Q: The target is an archaeal transcriptional regulator of the AsnC family, possibly a single domain of it: MRALCLITVKPGKVDTVVQILKKKRKIVKQVMVVTGRADISVLLQGGIDDINNMVIDFKKIKDIVTTETLIEVEVNLGW

The starting nanobody, numbered sequentially along the chain, is: DVQLQASGGGSVQAGGSLRLSCVASQNIYDALSVGWYRQVPGSQRERVALIFLGEPYYAGSVEGRFTISRDNAKNSIYLQMNNLKPEDSAVYYCRAAYDDDYWGQGTQVTVSS

Here is the predicted structure of the unmutated complex.
Amino acid sequence: MRALCLITVKPGKVDTVVQILKKKRKIVKQVMVVTGRADISVLLQGGIDDINNMVIDFKKIKDIVTTETLIEVEVNLGW
Amino acid sequence: DVQLQASGGGSVQAGGSLRLSCVASQNIYDALSVGWYRQVPGSQRERVALIFLGEPYYAGSVEGRFTISRDNAKNSIYLQMNNLKPEDSAVYYCRAAYDDDYWGQGTQVTVSS
Repeated sequence: MRALCLITVKPGKVDTVVQILKKKRKIVKQVMVVTGRADISVLLQGGIDDINNMVIDFKKIKDIVTTETLIEVEVNLGW
Repeated sequence: DVQLQASGGGSVQAGGSLRLSCVASQNIYDALSVGWYRQVPGSQRERVALIFLGEPYYAGSVEGRFTISRDNAKNSIYLQMNNLKPEDSAVYYCRAAYDDDYWGQGTQVTVSS
């Protein structure tokens, strides 16, 4: 399953946090620096236990201020 | 720090039911996830049921028999366990995850054949 995690960080800490996130290669599949409501967008892929634990781990990273997680839902509409 | 108090365990015959309760010392509405895990001596804790972003997820071995629920007004997490089997015997731990994760002290469930 996939999840998108939107992350805000302390001022000036985007590069620091990006480097930490990129080391988590088993579950973190893409890290993007973005504008708008968040500073970083992270694509996670794995089972629910791996995603749950990874998001908890993100909240422990010192320079992360907030996280918001969106879970991919399979749509059975014939698309 | 969040304190979790688990209760409702006990001994029951196979086919019976139990309801586990877990009371949190703070608001569980804001938790990333809440859940129940179980552990048999010599094994790792395994997920039994998890509510993650409002959606329930169950271990395959308990799906259809167990139901996780929460009551935000009472800061409580529940596990309704029906059609219990001897292999369900374990210590059951509640978990609540915010910016860190917190565990209850455990409650023993023993199912006899």

A: All structures and binding outcomes discussed here are computed predictions, not measurements.

Q: What does p.Phe52Met do in the binder's CDR2?

A: Phe52 lies against the target's Ile48, Ile51, Asn52, Thr69 and Ile71. The mutation is expected to hurt. Methionine loses Ile51 and Thr69, probably because a flexible chain fills this largely hydrophobic patch less fully than a flat ring.

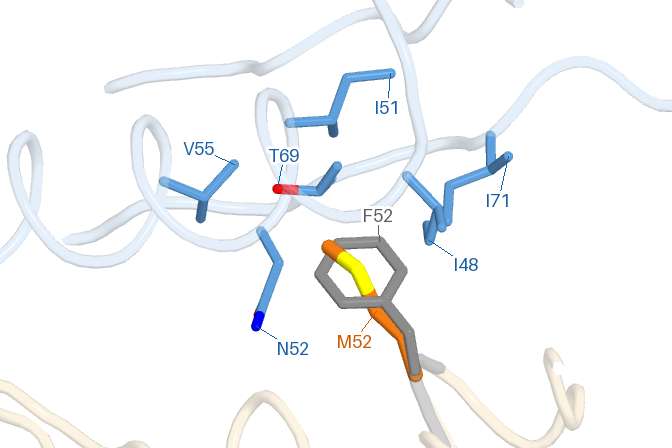
Binder mutation p.Phe52Met (old side chain gray, new orange) is shown with target Ile48, Ile51, Asn52, Thr69 and Ile71 (blue). These views use one predicted model apiece and draw its polar contacts as dashes; only those that persist from model to model count as bonds in the text.

Q: And p.Asp99Arg, in CDR3?

A: Asp99 only grazes the target's Ile56, Lys59 and Lys60. No real change is expected. Arginine rests against Lys59 and hydrogen-bonds to its backbone, a gain perhaps offset by placing positive charge near lysines.

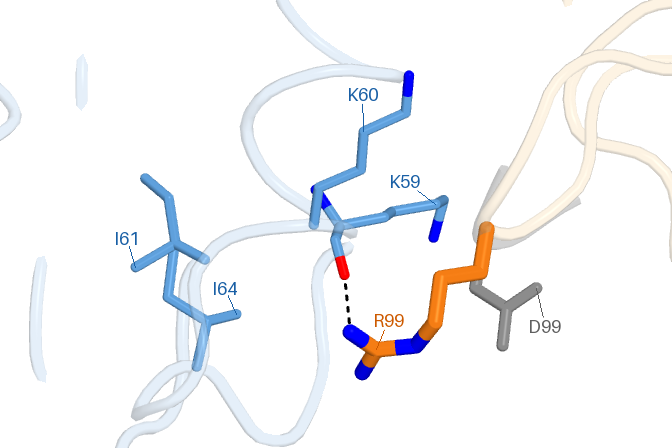
Mutation p.Asp99Arg is shown with target Lys59 and Lys60.

Q: What about p.Leu53Asn/p.Ala97Trp?

A: Leu53 in CDR2 touches target Thr69 and Ile71, and Ala97 in CDR3 touches Ile56. This pair is expected to hurt. Asparagine keeps Ile71 and bonds to Thr69's backbone, but tryptophan finds no new partner, and binder Arg95 loses its hydrogen bond to target Asn53. Crowding by tryptophan or the lost greasiness of leucine could be responsible.

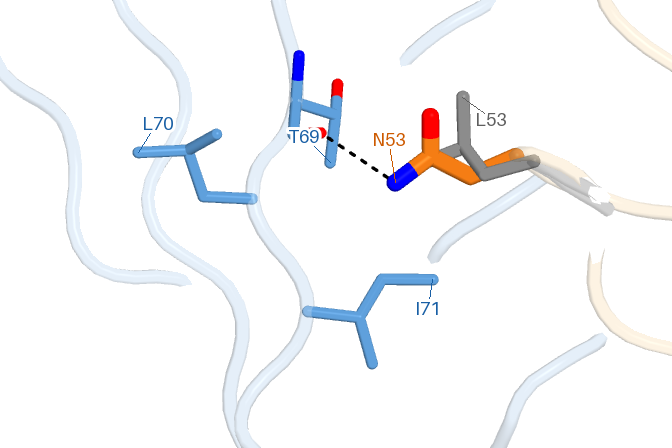
Mutation p.Leu53Asn is shown with target Thr69, Leu70 and Ile71.

Q: How does p.Leu53Val/p.Glu55Val fare?

A: In CDR2, Leu53 meets the target's strand residues Thr69 and Ile71, while Glu55 has no lasting contact. The two mutations are expected to help, and this mutant becomes the parent sequence. Binder Val53 keeps both partners, binder Val55 reaches Ile71, and binder Leu50 gains Ile48. Added hydrophobic cover is a plausible reason, though neither mutation is seen alone.

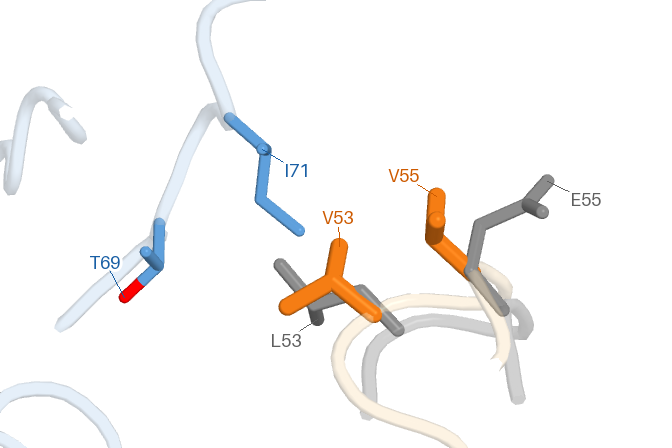
Mutations p.Leu53Val/p.Glu55Val are shown with target Thr69 and Ile71.

Q: What happens with p.Ser33Asn in CDR1?

A: Ser33 hydrogen-bonds to target Asn52. Replacing it is expected to hurt. Asparagine makes that bond too, and binder Asp101 settles against Ile56, so the contacts leave the result unexplained.

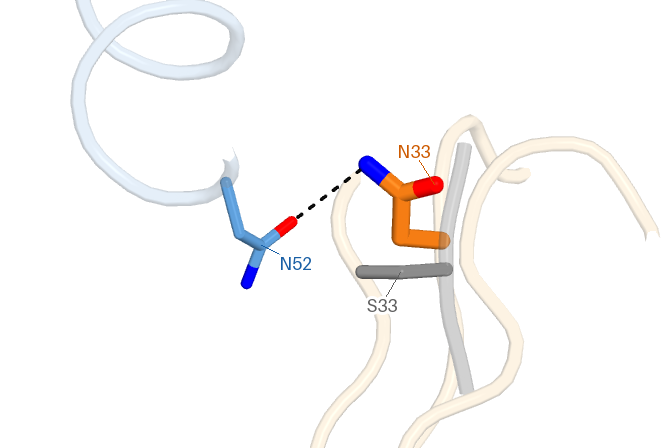
Mutation p.Ser33Asn is shown with target Asn52.

Q: And p.Leu32Thr/p.Phe52Leu?

A: Leu32 in CDR1 leans on the target's helical Val55, and Phe52 spans the patch between Ile48 and Ile71. Together the mutations are expected to hurt. Threonine touches Lys59 instead, leucine misses Ile51 and Thr69, and binder Val55 leaves Ile71. Smaller side chains probably leave the surface underfilled.

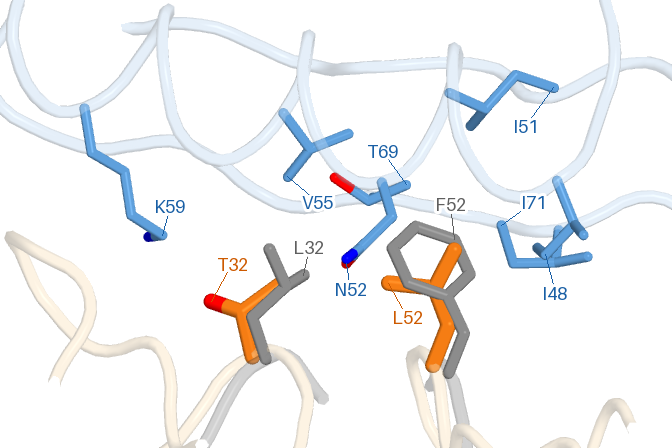
Mutations p.Leu32Thr/p.Phe52Leu are shown with target Ile48, Ile51, Val55, Lys59, Thr69 and Ile71.

Q: What does p.Asp99Ser do?

A: Asp99 sits at the rim, brushing target Ile56, Lys59 and Lys60. The predicted effect is neutral. Serine touches Lys59, and with negative, positive and uncharged residues faring alike, this position seems tolerant.

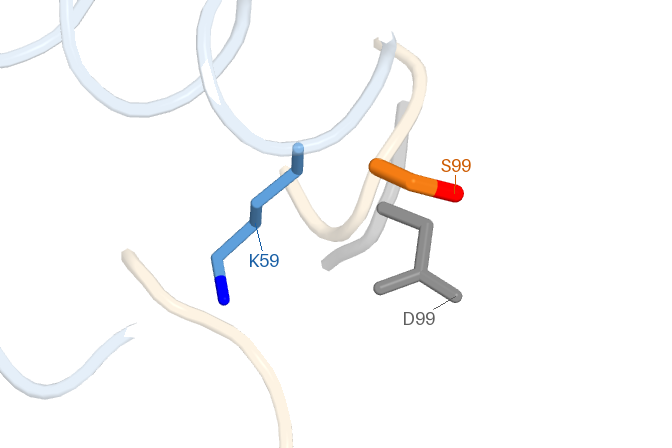
Mutation p.Asp99Ser is shown with target Lys59.

Q: How about p.Tyr57Gly/p.Tyr98Val?

A: Tyr57 in CDR2 covers target Met1 and Ile48, whereas Tyr98 in CDR3 hardly reaches Lys59. This mutant is expected to hurt binding. Glycine holds no contact, and valine only skims Ile56 and Lys59. Binder Leu50 loses Ile48 and Asn52, although binder Leu32 gains Asn52 and Thr69, and Tyr37 bonds to target Asp49. Removing Tyr57's ring may let the interface shift.

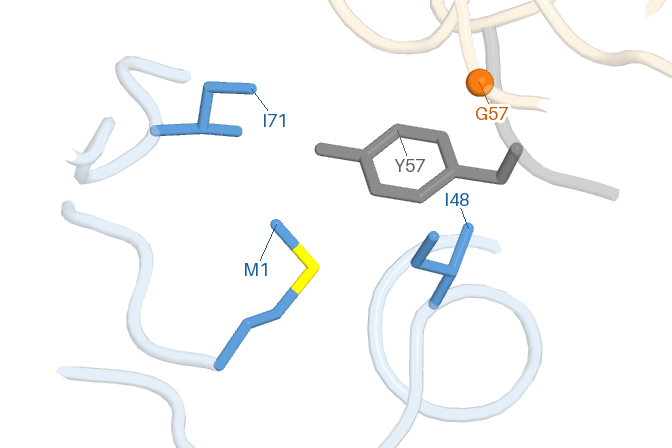
Mutation p.Tyr57Gly is shown with target Met1, Ile48 and Ile71.

Q: What comes of p.Phe52Ile/p.Val55Leu in the binder?

A: Both original residues touch target Ile71, and Phe52 also covers Ile48, Ile51, Asn52 and Thr69. The combination is expected to hurt. Isoleucine drops Ile51 and Thr69, while leucine gives up Ile71 and just brushes Val73. Both remain hydrophobic, so shape is the likely problem.

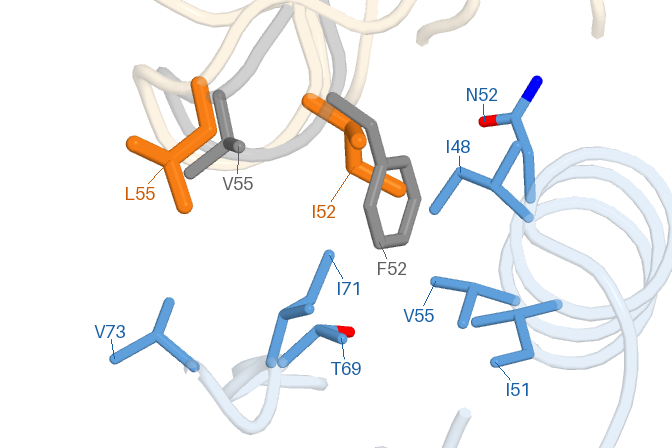
Mutations p.Phe52Ile/p.Val55Leu are shown with target Ile48, Ile51, Thr69, Ile71 and Val73.

Q: And p.Leu32Thr/p.Asp101Asn?

A: Leu32 contacts target Val55, and Asp101 in CDR3 lightly touches Ile56. Binding is expected to stay about the same. Threonine meets target Val55, Ile56 and Lys59, asparagine still grazes Ile56, and Phe52 gains target Val55. This suggests that p.Phe52Leu was the costlier half of the earlier threonine mutant.

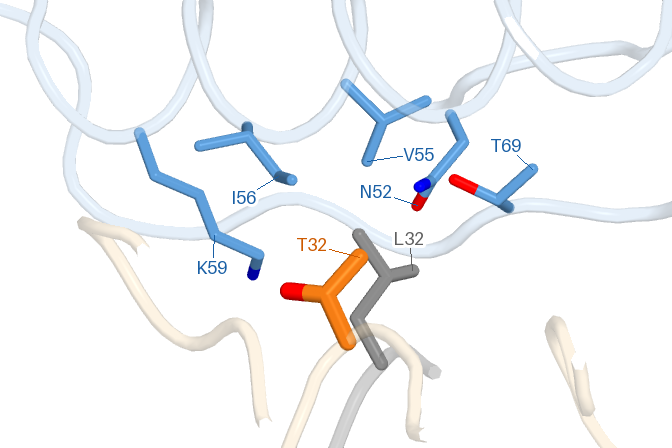
Mutation p.Leu32Thr is shown with target Val55, Ile56 and Lys59.

Q: What about the binder pair p.Phe52Asn/p.Val55Leu?

A: Phe52 fills the hydrophobic patch, with binder Val55 alongside on target Ile71. These mutations are expected to hurt badly. The predicted placement is too uncertain to describe contacts. The same leucine cost less alongside Ile52, so a small polar residue probably suits the patch especially poorly.

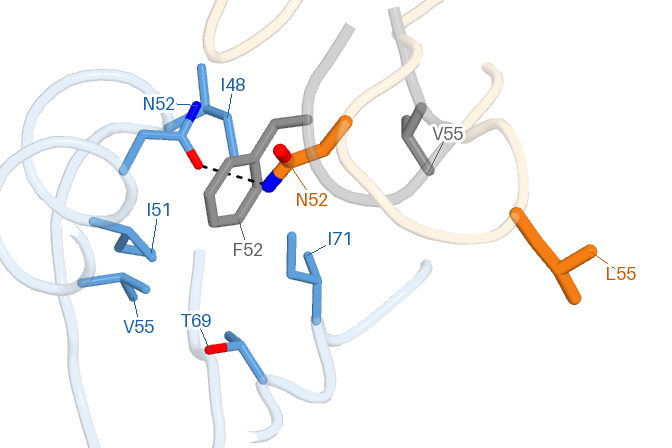
Mutations p.Phe52Asn/p.Val55Leu are shown with target Ile48, Ile51, Asn52, Thr69 and Ile71.

Q: How does p.Leu32Phe fare?

A: Leu32's one firm partner is target Val55. Phenylalanine is expected to help, and it joins the parent sequence. Its ring covers target Val55, Ile56 and Lys59. Binder Phe52 gains target Val55, and Asp101 meets Ile56 and forms a salt bridge with Lys60, although Val53 loses Thr69. Threonine reached the same helix residues without benefit, so the larger nonpolar surface probably matters.

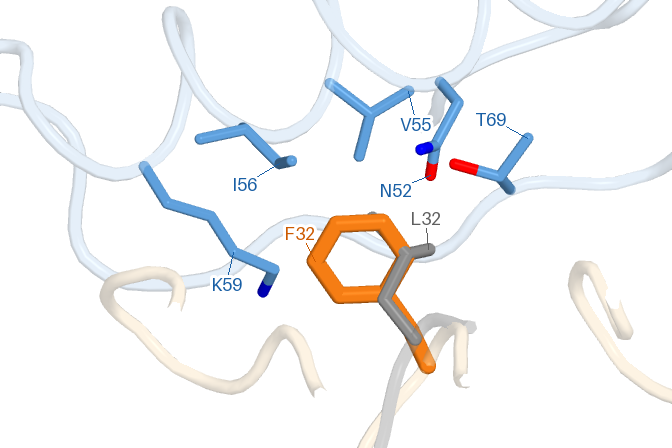
Mutation p.Leu32Phe is shown with target Val55, Ile56 and Lys59.

Q: And p.Phe32Met/p.Phe52Tyr?

A: Phe32 lies on target Val55, Ile56 and Lys59, and Phe52 on target Val55 and its usual patch. The pair is expected to hurt considerably. Methionine keeps its partners and tyrosine loses only target Val55, but binder Leu50 leaves Ile48, binder Val55 leaves Ile71, and Asp101's salt bridge disappears. A poorly accommodated hydroxyl, the missing ring at 32, or both may loosen the fit.

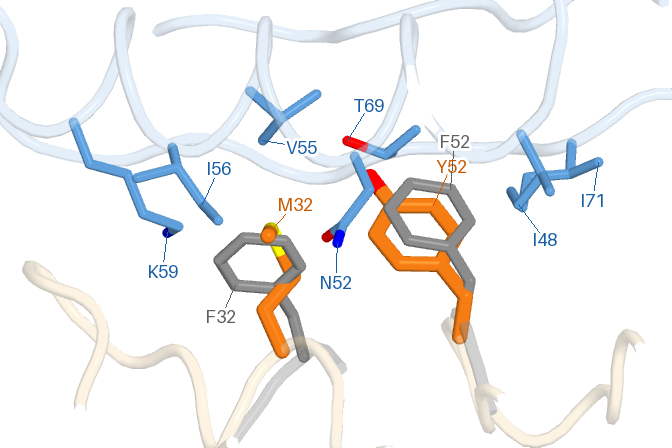
Mutations p.Phe32Met/p.Phe52Tyr are shown with target Ile48, Val55, Ile56, Lys59 and Ile71.

Q: What does p.Phe52Leu/p.Asp99Glu do?

A: Phe52 bridges the target's helix and strand, while Asp99 skims Lys59 and Lys60. This one is expected to hurt. Leucine loses target Ile51, Val55 and Thr69, and glutamate remains peripheral. Given the tolerance at 99, the lost ring is the likelier cause.

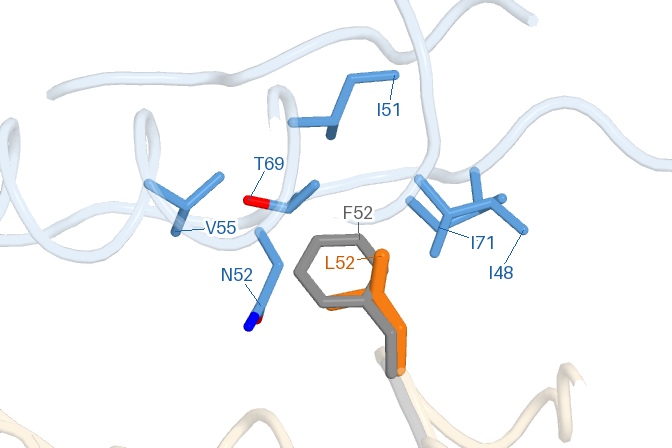
Mutation p.Phe52Leu is shown with target Ile48, Ile51, Val55, Thr69 and Ile71.

Q: What about p.Phe32Tyr/p.Asp101Gln?

A: Both original residues touch target Ile56. Phe32 also covers target Val55 and Lys59, and Asp101 pairs with Lys60. The mutations are expected to hurt severely. Tyrosine loses Ile56, glutamine only brushes it and has no salt bridge, and binder Arg95 loses its bond to Asn53, although Asp99 pairs with Lys59. Either the hydroxyl or the longer, uncharged glutamine could disturb the fit along the helix.

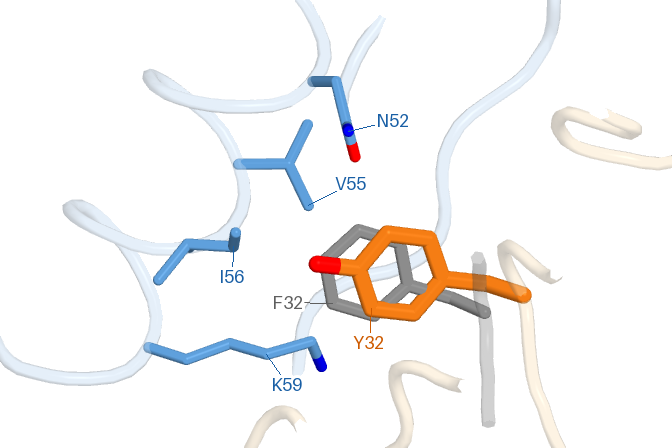
Mutation p.Phe32Tyr is shown with target Val55, Ile56 and Lys59.

Q: And p.Tyr29Glu/p.Tyr98Asp?

A: Tyr29 in CDR1 has no stable contact, and Tyr98 only grazes target Lys59. These mutations are expected to help, and both enter the parent sequence. Neither adds a direct contact. Binder Asp99 gains a salt bridge to Lys59, while Asp100 and Asp101 lose theirs to Lys60. The contacts give no clear explanation, though extra negative charge may suit the target's lysines.

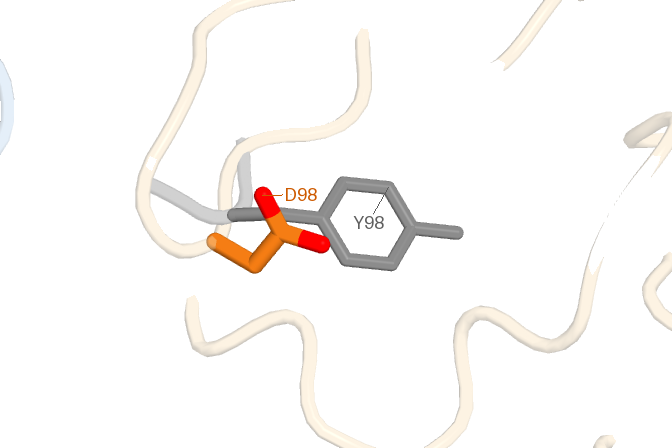
Mutation p.Tyr98Asp is shown, with no target residue near enough to draw.

Q: How does p.Tyr57Gln fare?

A: Tyr57 rests on target Met1 and Ile48. Glutamine is expected to hurt. It keeps Ile48, which binder Arg47 now also touches, but loses Met1. A broad ring probably covers these nonpolar residues better than a slender amide.

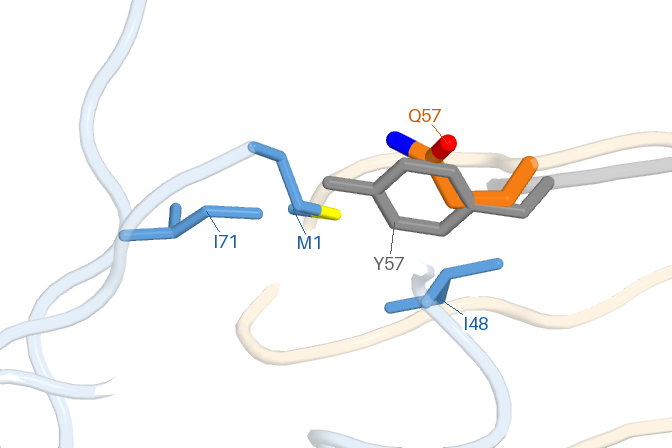
Mutation p.Tyr57Gln is shown with target Met1, Ile48 and Ile71.

Q: And p.Phe32Met/p.Asp101Leu?

A: Phe32 contacts target Val55, Ile56 and Lys59, and Asp101 contacts Ile56. This mutant is expected to hurt greatly. Methionine loses Lys59, leucine scarcely touches Ile56, and binder Arg95 again loses its bond to Asn53. Asp101 may help position Arg95, but its role cannot be separated from the ring's.

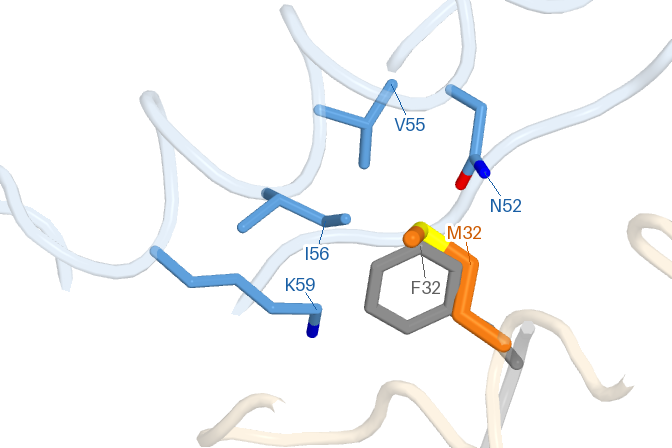
Mutation p.Phe32Met is shown with target Val55, Ile56 and Lys59.

Q: Which design comes out best?

A: The one carrying p.Tyr29Glu/p.Leu32Phe/p.Leu53Val/p.Glu55Val/p.Tyr98Asp, which has a confidently modelled interface and is predicted to be far better than the start: DVQLQASGGGSVQAGGSLRLSCVASQNIEDAFSVGWYRQVPGSQRERVALIFVGVPYYAGSVEGRFTISRDNAKNSIYLQMNNLKPEDSAVYYCRAADDDDYWGQGTQVTVSS

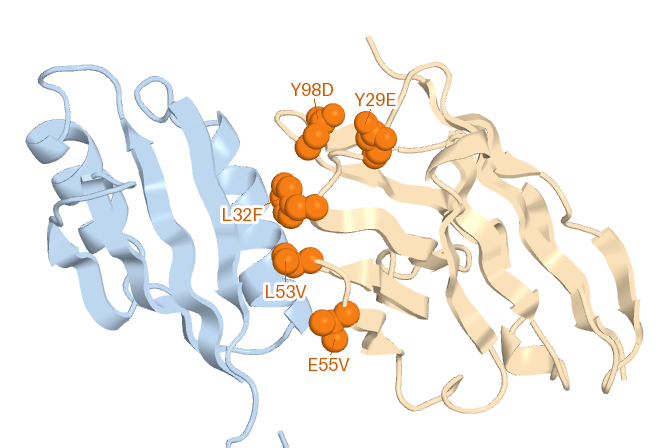
The final complex shows the target in pale blue, the binder in pale orange and the changed side chains as orange spheres.

Q: What does this target want from a binder?

A: The predictions favor hydrophobic cover across its helix and neighboring strand. Binder Phe52 is central, spanning Ile48, Ile51, Asn52, Thr69 and Ile71, and every mutant replacing it fares worse. Phe32 suits target Val55, Ile56 and Lys59, and Tyr57 suits Met1 and Ile48. Compact valines at binder positions 53 and 55 sit well on Ile71, with Leu50 on Ile48 and Ala97 on Ile56.

Polar contacts border this core: binder Ser33 with target Asn52, Arg95 with Asn53, and framework Arg47 with Asp49. Acidic residues at binder positions 29 and 98 are favored as a pair, while 99 is permissive.

The predictions argue against losing the rings at binder positions 52 and 57 or swapping Ser33 for asparagine. Less certainly, since these changes come in pairs, they disfavor tyrosine at 32 or 52, methionine at 32, leucine at 55, tryptophan at 97, and glutamine or leucine at 101.